The target is a WG repeat-containing protein from Alphaproteobacteria: MLTFRIPLLVLTALLFTVQGAWAADHCAAVNSQKGWQTLSLPNGKIRKVGYSGKWSVINGLYKPVGPRGYSGKDAKALGPLYGYKFDQSYAFGEMLVRDQAGRIVPFAEFAALAVNARDPAGTYAFRINDKNIALWDNKGTIRVCISMR

The starting design is a 93-residue minibinder: GVKPLTKAEKEDFRDQIPGLKKKIMKLLEKVEKKQAKGPTDELDDIAAQAKARHAEGDELVRKDFSGGSPAAVQAKLDAIDKKLDALEKRLAQ

In silico complex, binder last:
């Protein structure tokens, strides 16, 4: 009587990591004291959108934030300045992206959809959601890096 | 000696700064609008004084409101606010 045992084989392919041909990073250091700052992407596909760093409005008065901007108690305390948001549809201090078609979306939406973009080549722009007249006392930068295939 | 500010005291002082900045921004916008019709030395001085009030607030924030009692810090914030009100009156003349 034959007893059949099927060992669980864990196939590890770590030794054969796919080394994509020349993955290229395109980076911009988006300064919180400036308006639209551009980054041009070549023909290809977006593999990944990442960021590092934090920024703040009003000289770092409140804890520095990432590209989602202010929320909670700090956002409430900044209420007197909401008329000075660049785009009223989004959070104070949020990173905004203007795509190659001129559409403005928040960075989180851009990053979530970018890998599915059919033709991502062109010029993009990034800024803090804060009006130009109010930028001078902001602090910090957020570095955006877009990996292409 | 001088006691450190409590967290609640620092939060209260921090939360007064956006209102002061709003006053400064409104003042500078009004100056810019009037300068488009004809720049004057008075308008330049008002803008410079508004920016000086911002620098005073910035110094308080940079020091995390240190260097005095709660009453002394509040007096500095009140002085900034009073100076901004005076600039608004000058601009209205």
């Amino acid at each position: 009587m034959l007893t059949f045992r099927i060992p669980l084989l864990v196939l590890t392919a770590l030794l054969f990591t796919v080394q994509g041909a020349w993955a290229a990073d395109h980076c911009a250091a988006v300064n919180s004291q400036k308006g639209w700052q551009t980054l041009s992407l070549p023909n290809g596909k977006i593999r990944k959108v990442g960021y590092s760093g934090k920024w703040s409005v009003i000289n770092g008065l409140y804890k520095p934030v990432g590209p989602r901007g202010y929320s909670g108690k700090d956002a409430k305390a900044l209420g007197p300045l909401y008329g000075y948001k660049f785009d009223q549809s989004y959070a104070f201090g949020e990173m905004l992206v203007r795509d190659q078609a001129g559409r403005i979306v928040p960075f989180a939406e851009f990053a979530a959809l970018a890998v599915n973009a059919r033709d991502p080549a062109g010029t993009y722009a990034f800024r803090i959601n804060d009006k130009n007249i109010a930028l001078w006392d902001n602090k910090g930068t957020i570095r955006v890096c877009i990996s292409m295939r | 000696g001088v006691k450190p500010l409590t967290k609640a005291e620092k939060e209260d002082f921090r939360d007064q700064i956006p209102g002061l900045k709003k006053k400064i921004m409104k003042l500078l916008e009004k100056v810019e609008k009037k300068q488009a019709k004809g720049p004057t030395d008075e308008l330049d001085d008002i803008a410079a004084q508004a920016k000086a009030r911002h620098a005073e607030g910035d110094e308080l924030v940079r020091k995390d409101f240190s260097g005095g009692s709660p009453a002394a810090v509040q007096a500095k914030l009140d002085a900034i606010d009073k100076k901004l009100d005076a600039l608004e009156k000058r601009l209205a003349q």

The site is mostly loops, including the target's Val57 to Tyr62, Tyr84, Ile133, Ala134, Trp136 and Asp137, with Ala77, Pro80 and Leu81 in helical structure. The binder lays helix 1 across this surface, and helix 2 contributes His54 and Val61. All structures and binding outcomes here are computed predictions, not measurements. Each step mutates the best design so far, which I call the reference.

We begin with R14M, I17P and M25R, a variant whose predicted recognition of the target is far poorer than the starting design's. In the reference, binder Arg14 and Ile17 rest against target Leu61, while Met25 lies among the target's Tyr84, Ala134 and Trp136. The variant has no reliable pose. Proline may disrupt helix 1 and arginine may suit that nonpolar patch badly, but the effects cannot be separated.

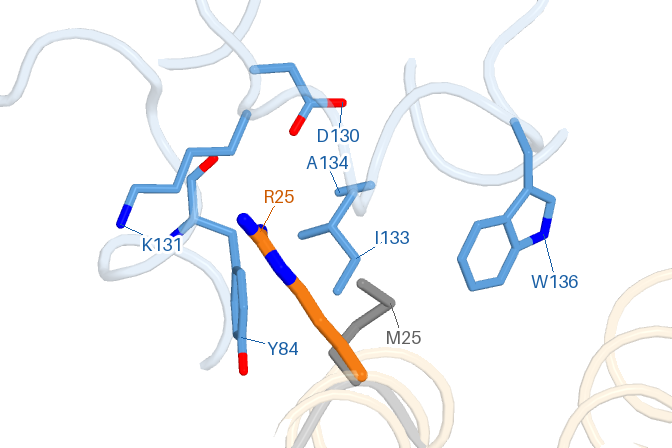
M25R laid onto the earlier pose near target Tyr84, Ala134 and Trp136, with the old side chain gray, the new one orange and target residues blue. Here and below, any dashes link polar atoms that lie close in one sampled model; some don't hold up in repeat predictions, and the text doesn't count them.

Once R14P, M25K and E29S are introduced, the design is predicted to bind much more weakly, and it cannot be placed with confidence. Again a proline enters the helix and a charge replaces Met25. Serine is also probably too short to stand in for binder Glu29, which hydrogen-bonds to target Tyr84 and leans on Ile133.

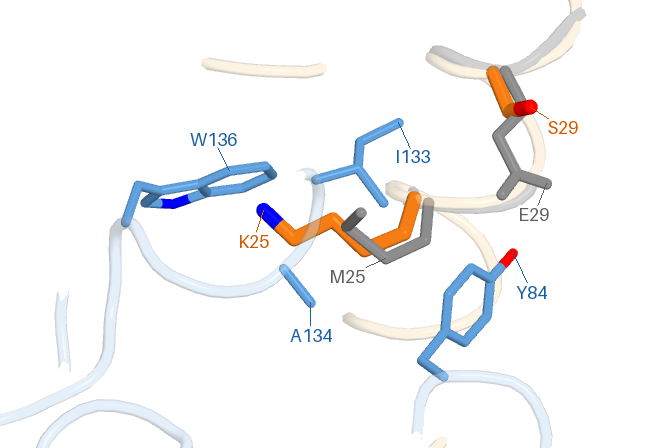
M25K and E29S laid onto the earlier pose, beside target Tyr84, Ile133 and Trp136.

The binder with D15V, E29L and E32R should bind far less avidly than the reference. Valine and leucine cannot make the side-chain hydrogen bonds that Asp15 and Glu29 form with target Tyr62 and Tyr84. E32R reverses a charge that only grazes target Ile133. Without a trustworthy pose, I cannot apportion the loss.

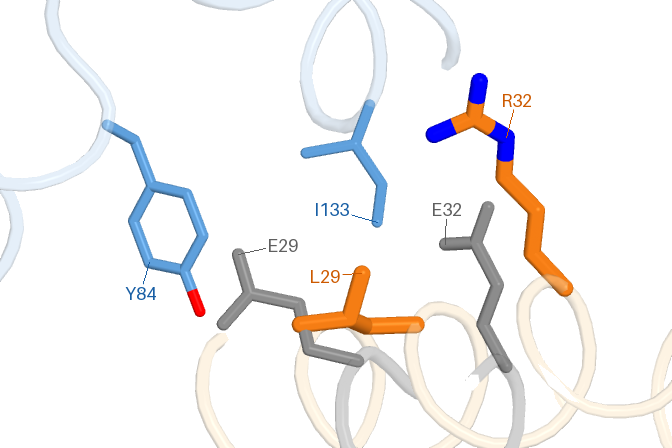
E32R and E29L with target Tyr84 and Ile133.

In the R14V, K21I and H54Y variant, computed recognition is far poorer, and no dependable complex emerges. The reference holds target Asp137 through a salt bridge from Lys21 and a hydrogen bond from His54. Replacing both together may leave that carboxylate without a well-placed partner.

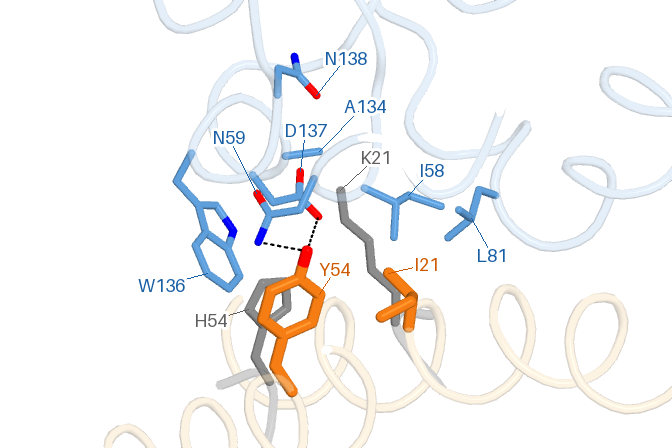
K21I and H54Y with target Ile58, Leu81, Trp136 and Asp137.

Once K21A, L28M and E29A go in, modelled binding becomes much weaker. The alanines strip away side chains that reached the target's Ile58, Leu81, Asp137, Tyr84 and Ile133, and methionine replaces a leucine lying against target Trp136. The cumulative loss is a plausible cause, though the new pose is too uncertain to read.

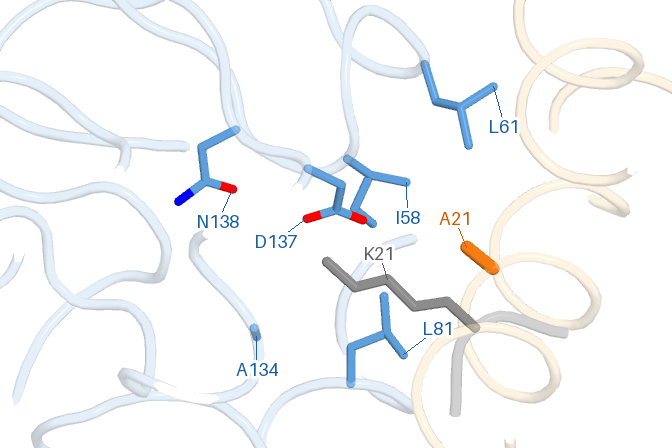
K21A with target Ile58, Leu81 and Asp137.

The binder with E32Y alone should bind less avidly than the reference. The tyrosine settles against target Ile133, which the glutamate merely brushed. That looks like a gain, so the contacts do not explain the result.

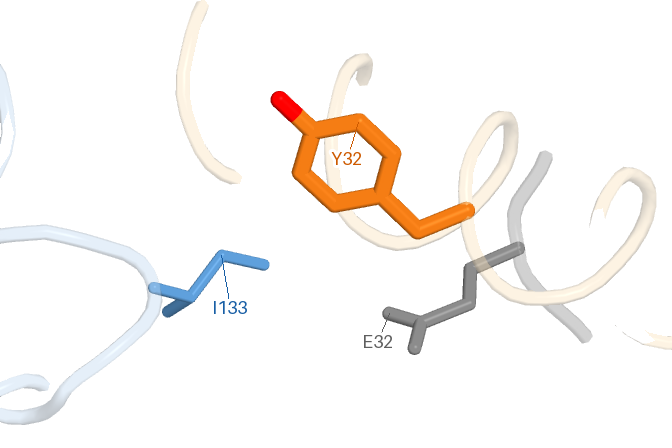
E32Y beside target Ile133.

In the P18L variant, predicted recognition is poorer. Binder Pro18 nestles among the target's Leu61, Leu78, Pro80 and Leu81, whereas leucine keeps only Leu61 and Leu81. The hydrogen bond from Asp15 to target Tyr62 also goes, although binder Arg14, Lys22 and Lys51 gain contacts with the target's Leu61 backbone, Leu81 and Trp136, respectively. The compact proline ring seems to fit this spot better.

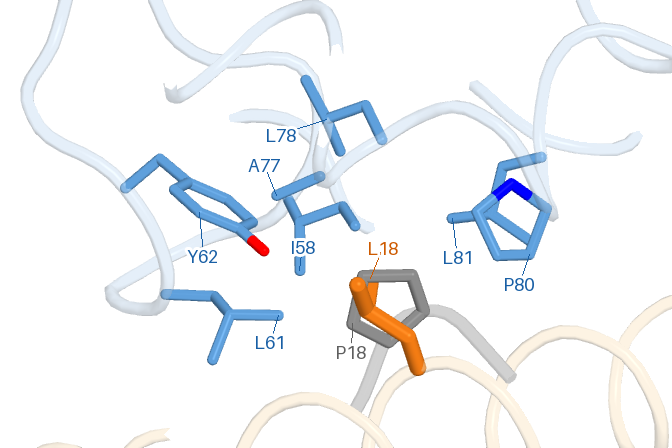
P18L among target Leu61, Leu78, Pro80 and Leu81.

Once I17Y is introduced, the design is expected to be a weaker binder. Tyrosine retains the contact with target Leu61 and adds target Ile58, but the binder's Asp15, Pro18 and Met25 lose interactions with Tyr62, Leu61 and Trp136, respectively. Binder Asp58 also ends up near target Asp137, a like charge. The larger ring may be nudging the whole interface out of position.

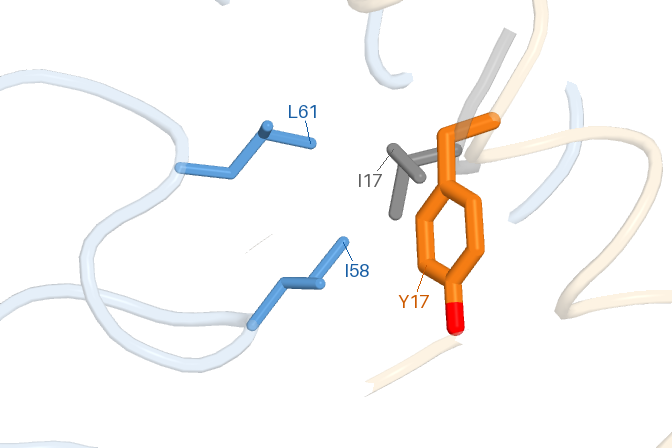
I17Y with target Ile58 and Leu61.

The binder with M25D, E29L and H54M should bind far less avidly, and its placement is unresolved. The side chains that hydrogen-bonded to target Tyr84 and Asp137 are gone. Aspartate would also bring a negative charge into methionine's nonpolar surroundings, where shedding water is likely to be costly.

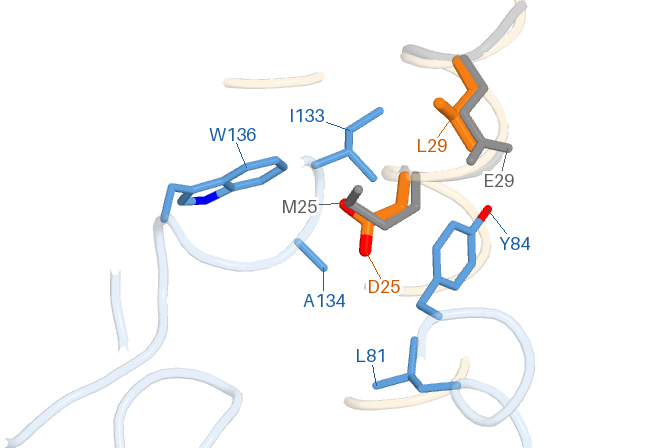
M25D and E29L laid onto the earlier pose, near target Tyr84, Ile133 and Trp136.

In the K21L, M25V and D58Y variant, modelled recognition is far poorer, with no credible pose. Leucine cannot form the salt bridge to target Asp137, and valine probably falls short of the patch Met25 filled. Meanwhile a bulky ring replaces an aspartate that hardly reached target Asn59. Any of these could contribute.

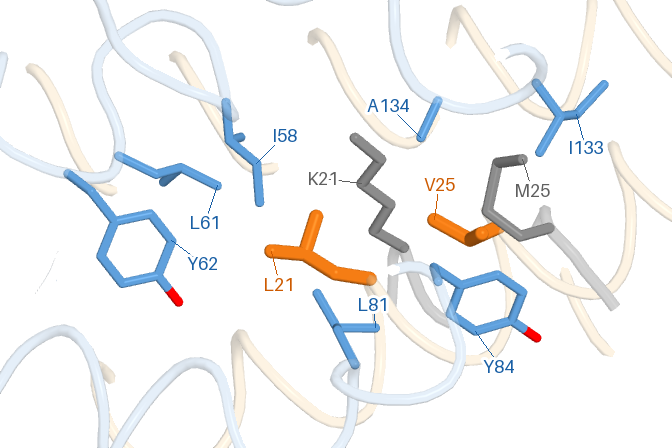
K21L and M25V with target Ile58, Leu81, Tyr84 and Ala134.

Once M25Y is introduced, the design becomes a much tighter binder in the prediction, and this is our new reference. Tyrosine keeps methionine's contacts with target Tyr84 and Ala134, trades Trp136 for Leu81 and Asp137, and hydrogen-bonds to Asp137. Binder Leu28 now meets target Ile133, and Lys51 meets target Trp136. I infer that the ring fills the nonpolar pocket while delivering its hydroxyl to the carboxylate at the edge.

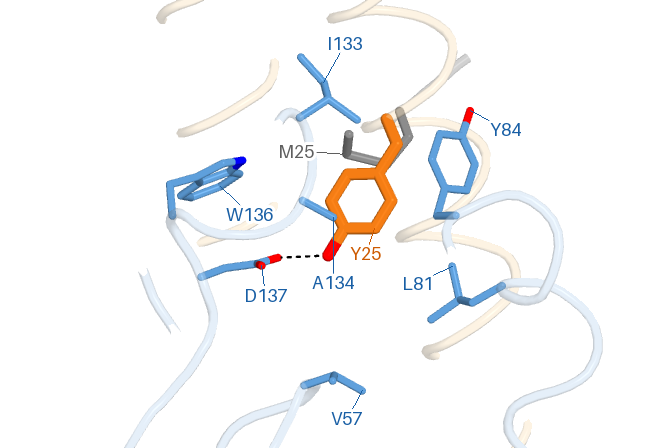
M25Y with target Leu81, Tyr84, Ala134 and Asp137.

The binder with P18D, Y25W and H54L should bind far less avidly than this reference. There is no convincing pose to inspect, but aspartate would face the target's nonpolar Leu61, Pro80 and Leu81. Tryptophan is bulkier than tyrosine and lacks its hydroxyl, and leucine cannot reproduce the histidine's hydrogen bond to target Asp137.

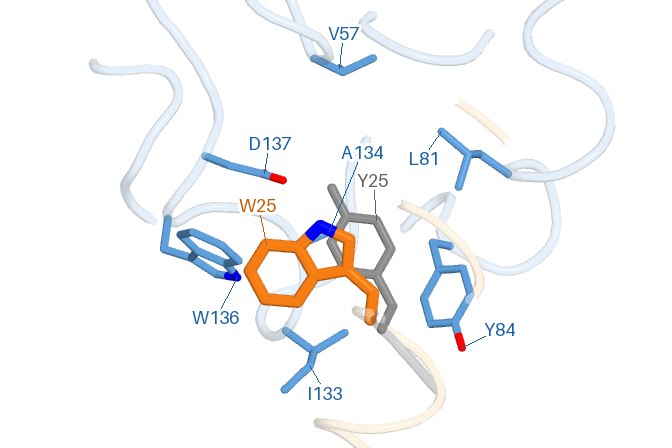
Y25W laid onto the earlier pose, among target Leu81, Tyr84 and Asp137.

In the P18K, K21A and E29A variant, computed recognition is far poorer, and the binding mode is uncertain. A long, charged side chain replaces the proline, while the alanines remove packing and polar links to target Asp137 and Tyr84. Binder Tyr25 apparently cannot make up for all this.

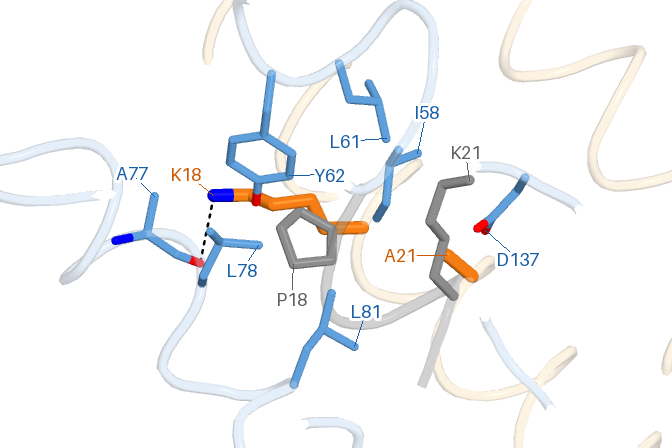
P18K and K21A with target Leu61, Leu81 and Asp137.

Once E11Q, D15V and H54N are in place, predicted binding is tighter, and all three carry forward. Binder Glu11 had a salt bridge to target Lys73, and Asp15 by now only skimmed target Tyr62 and Ala77. Neither replacement makes a lasting contact. Asn54 preserves the packing against target Trp136 and the hydrogen bond to Asp137. These contacts offer no clear reason for the gain.

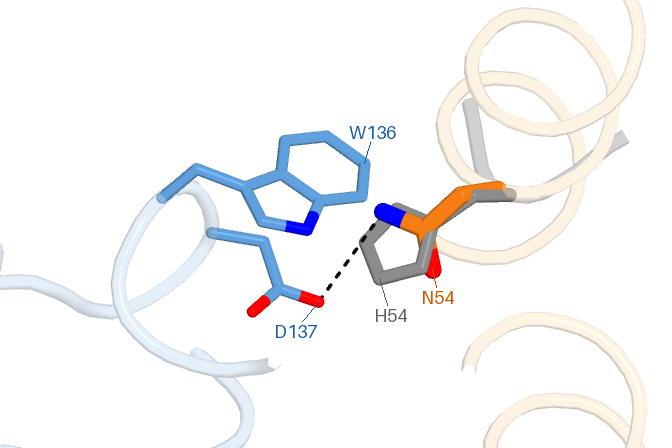
H54N with target Trp136 and Asp137.

The binder with K21V, N54H and D58I should bind more avidly, and it becomes the reference. Val21 still touches target Leu81 but gives up target Ile58 and the Asp137 salt bridge. His54 keeps the asparagine's interactions and adds packing against Asp137, and the binder's new Ile58 reaches target Gly60, where aspartate made no consistent contact. Some packing is lost, from binder Arg14 and Pro18 to target Leu61 and from binder Val61 to target Gly60. Perhaps the lysine is dispensable when Tyr25 and His54 both serve Asp137 and the binder's nearby Asp58 is gone, but no single mutation can take the credit.

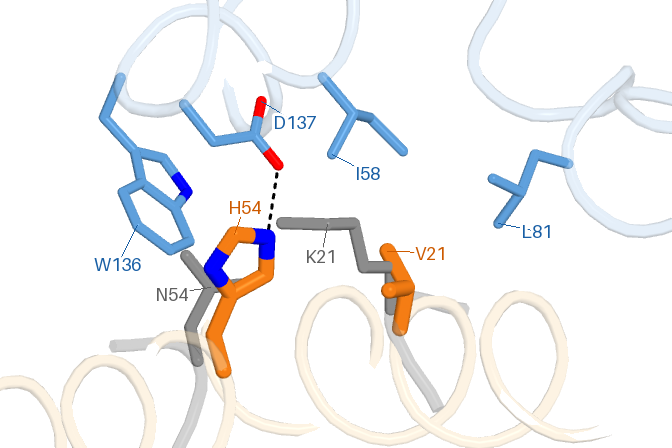
N54H and K21V with target Ile58, Leu81, Trp136 and Asp137.

In the K22L, K51I and H54Q variant, predicted recognition is about equal to that of the reference, which stays. Leu22 keeps the contact with target Leu81 and adds Tyr84, while Ile51 lies against target Trp136 as lysine did. Gln54 still touches Trp136 and hydrogen-bonds to Asp137. The replacements appear to do much the same jobs.

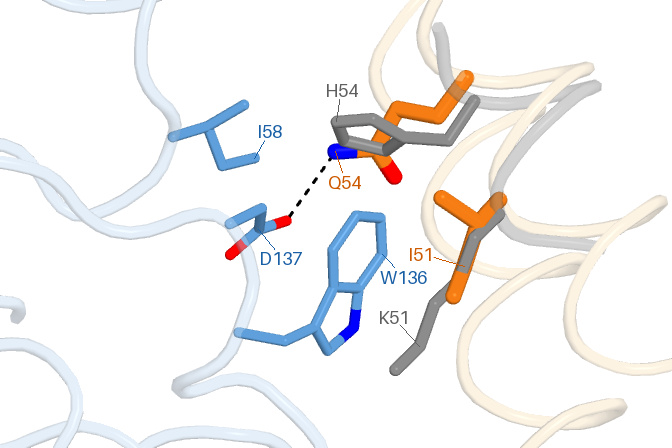
H54Q and K51I with target Trp136 and Asp137.

The best design overall, predicted to bind far better than the start, carries E11Q, D15V, K21V, M25Y and D58I: GVKPLTKAEKQDFRVQIPGLVKKIYKLLEKVEKKQAKGPTDELDDIAAQAKARHAEGIELVRKDFSGGSPAAVQAKLDAIDKKLDALEKRLAQ

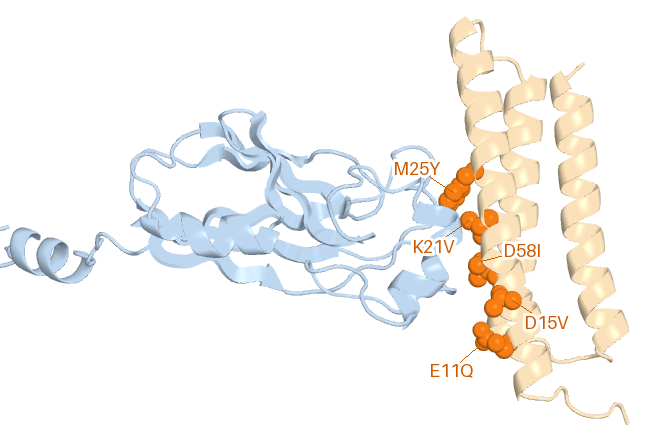
The final complex, with the target pale blue, the binder pale orange and side chains that differ from the start as orange spheres.

The predictions most clearly favor tyrosine at binder position 25, with its ring among the target's Leu81, Tyr84, Ala134 and Trp136 and its hydroxyl on Asp137. At position 54 they favor a polar side chain that lies against Trp136 and also hydrogen-bonds to Asp137, as histidine, asparagine and glutamine all do. Along helix 1, they prefer isoleucine to tyrosine at 17, against target Leu61, and proline to leucine at 18, against target Pro80. Binder Leu28 and Glu29, which cover the target's Ile133, Trp136 and Tyr84, look worth keeping, though neither is tested alone. With Tyr25 present, nonpolar side chains are accommodated at binder positions 21, 22, 51 and 58.

Tyrosine at binder position 17 or 32 is disfavored despite the contact it adds. On the less direct evidence of combined mutations, the predictions also argue against new prolines in helix 1, charges at 18 or 25, and leaving target Asp137 without a well-placed polar partner.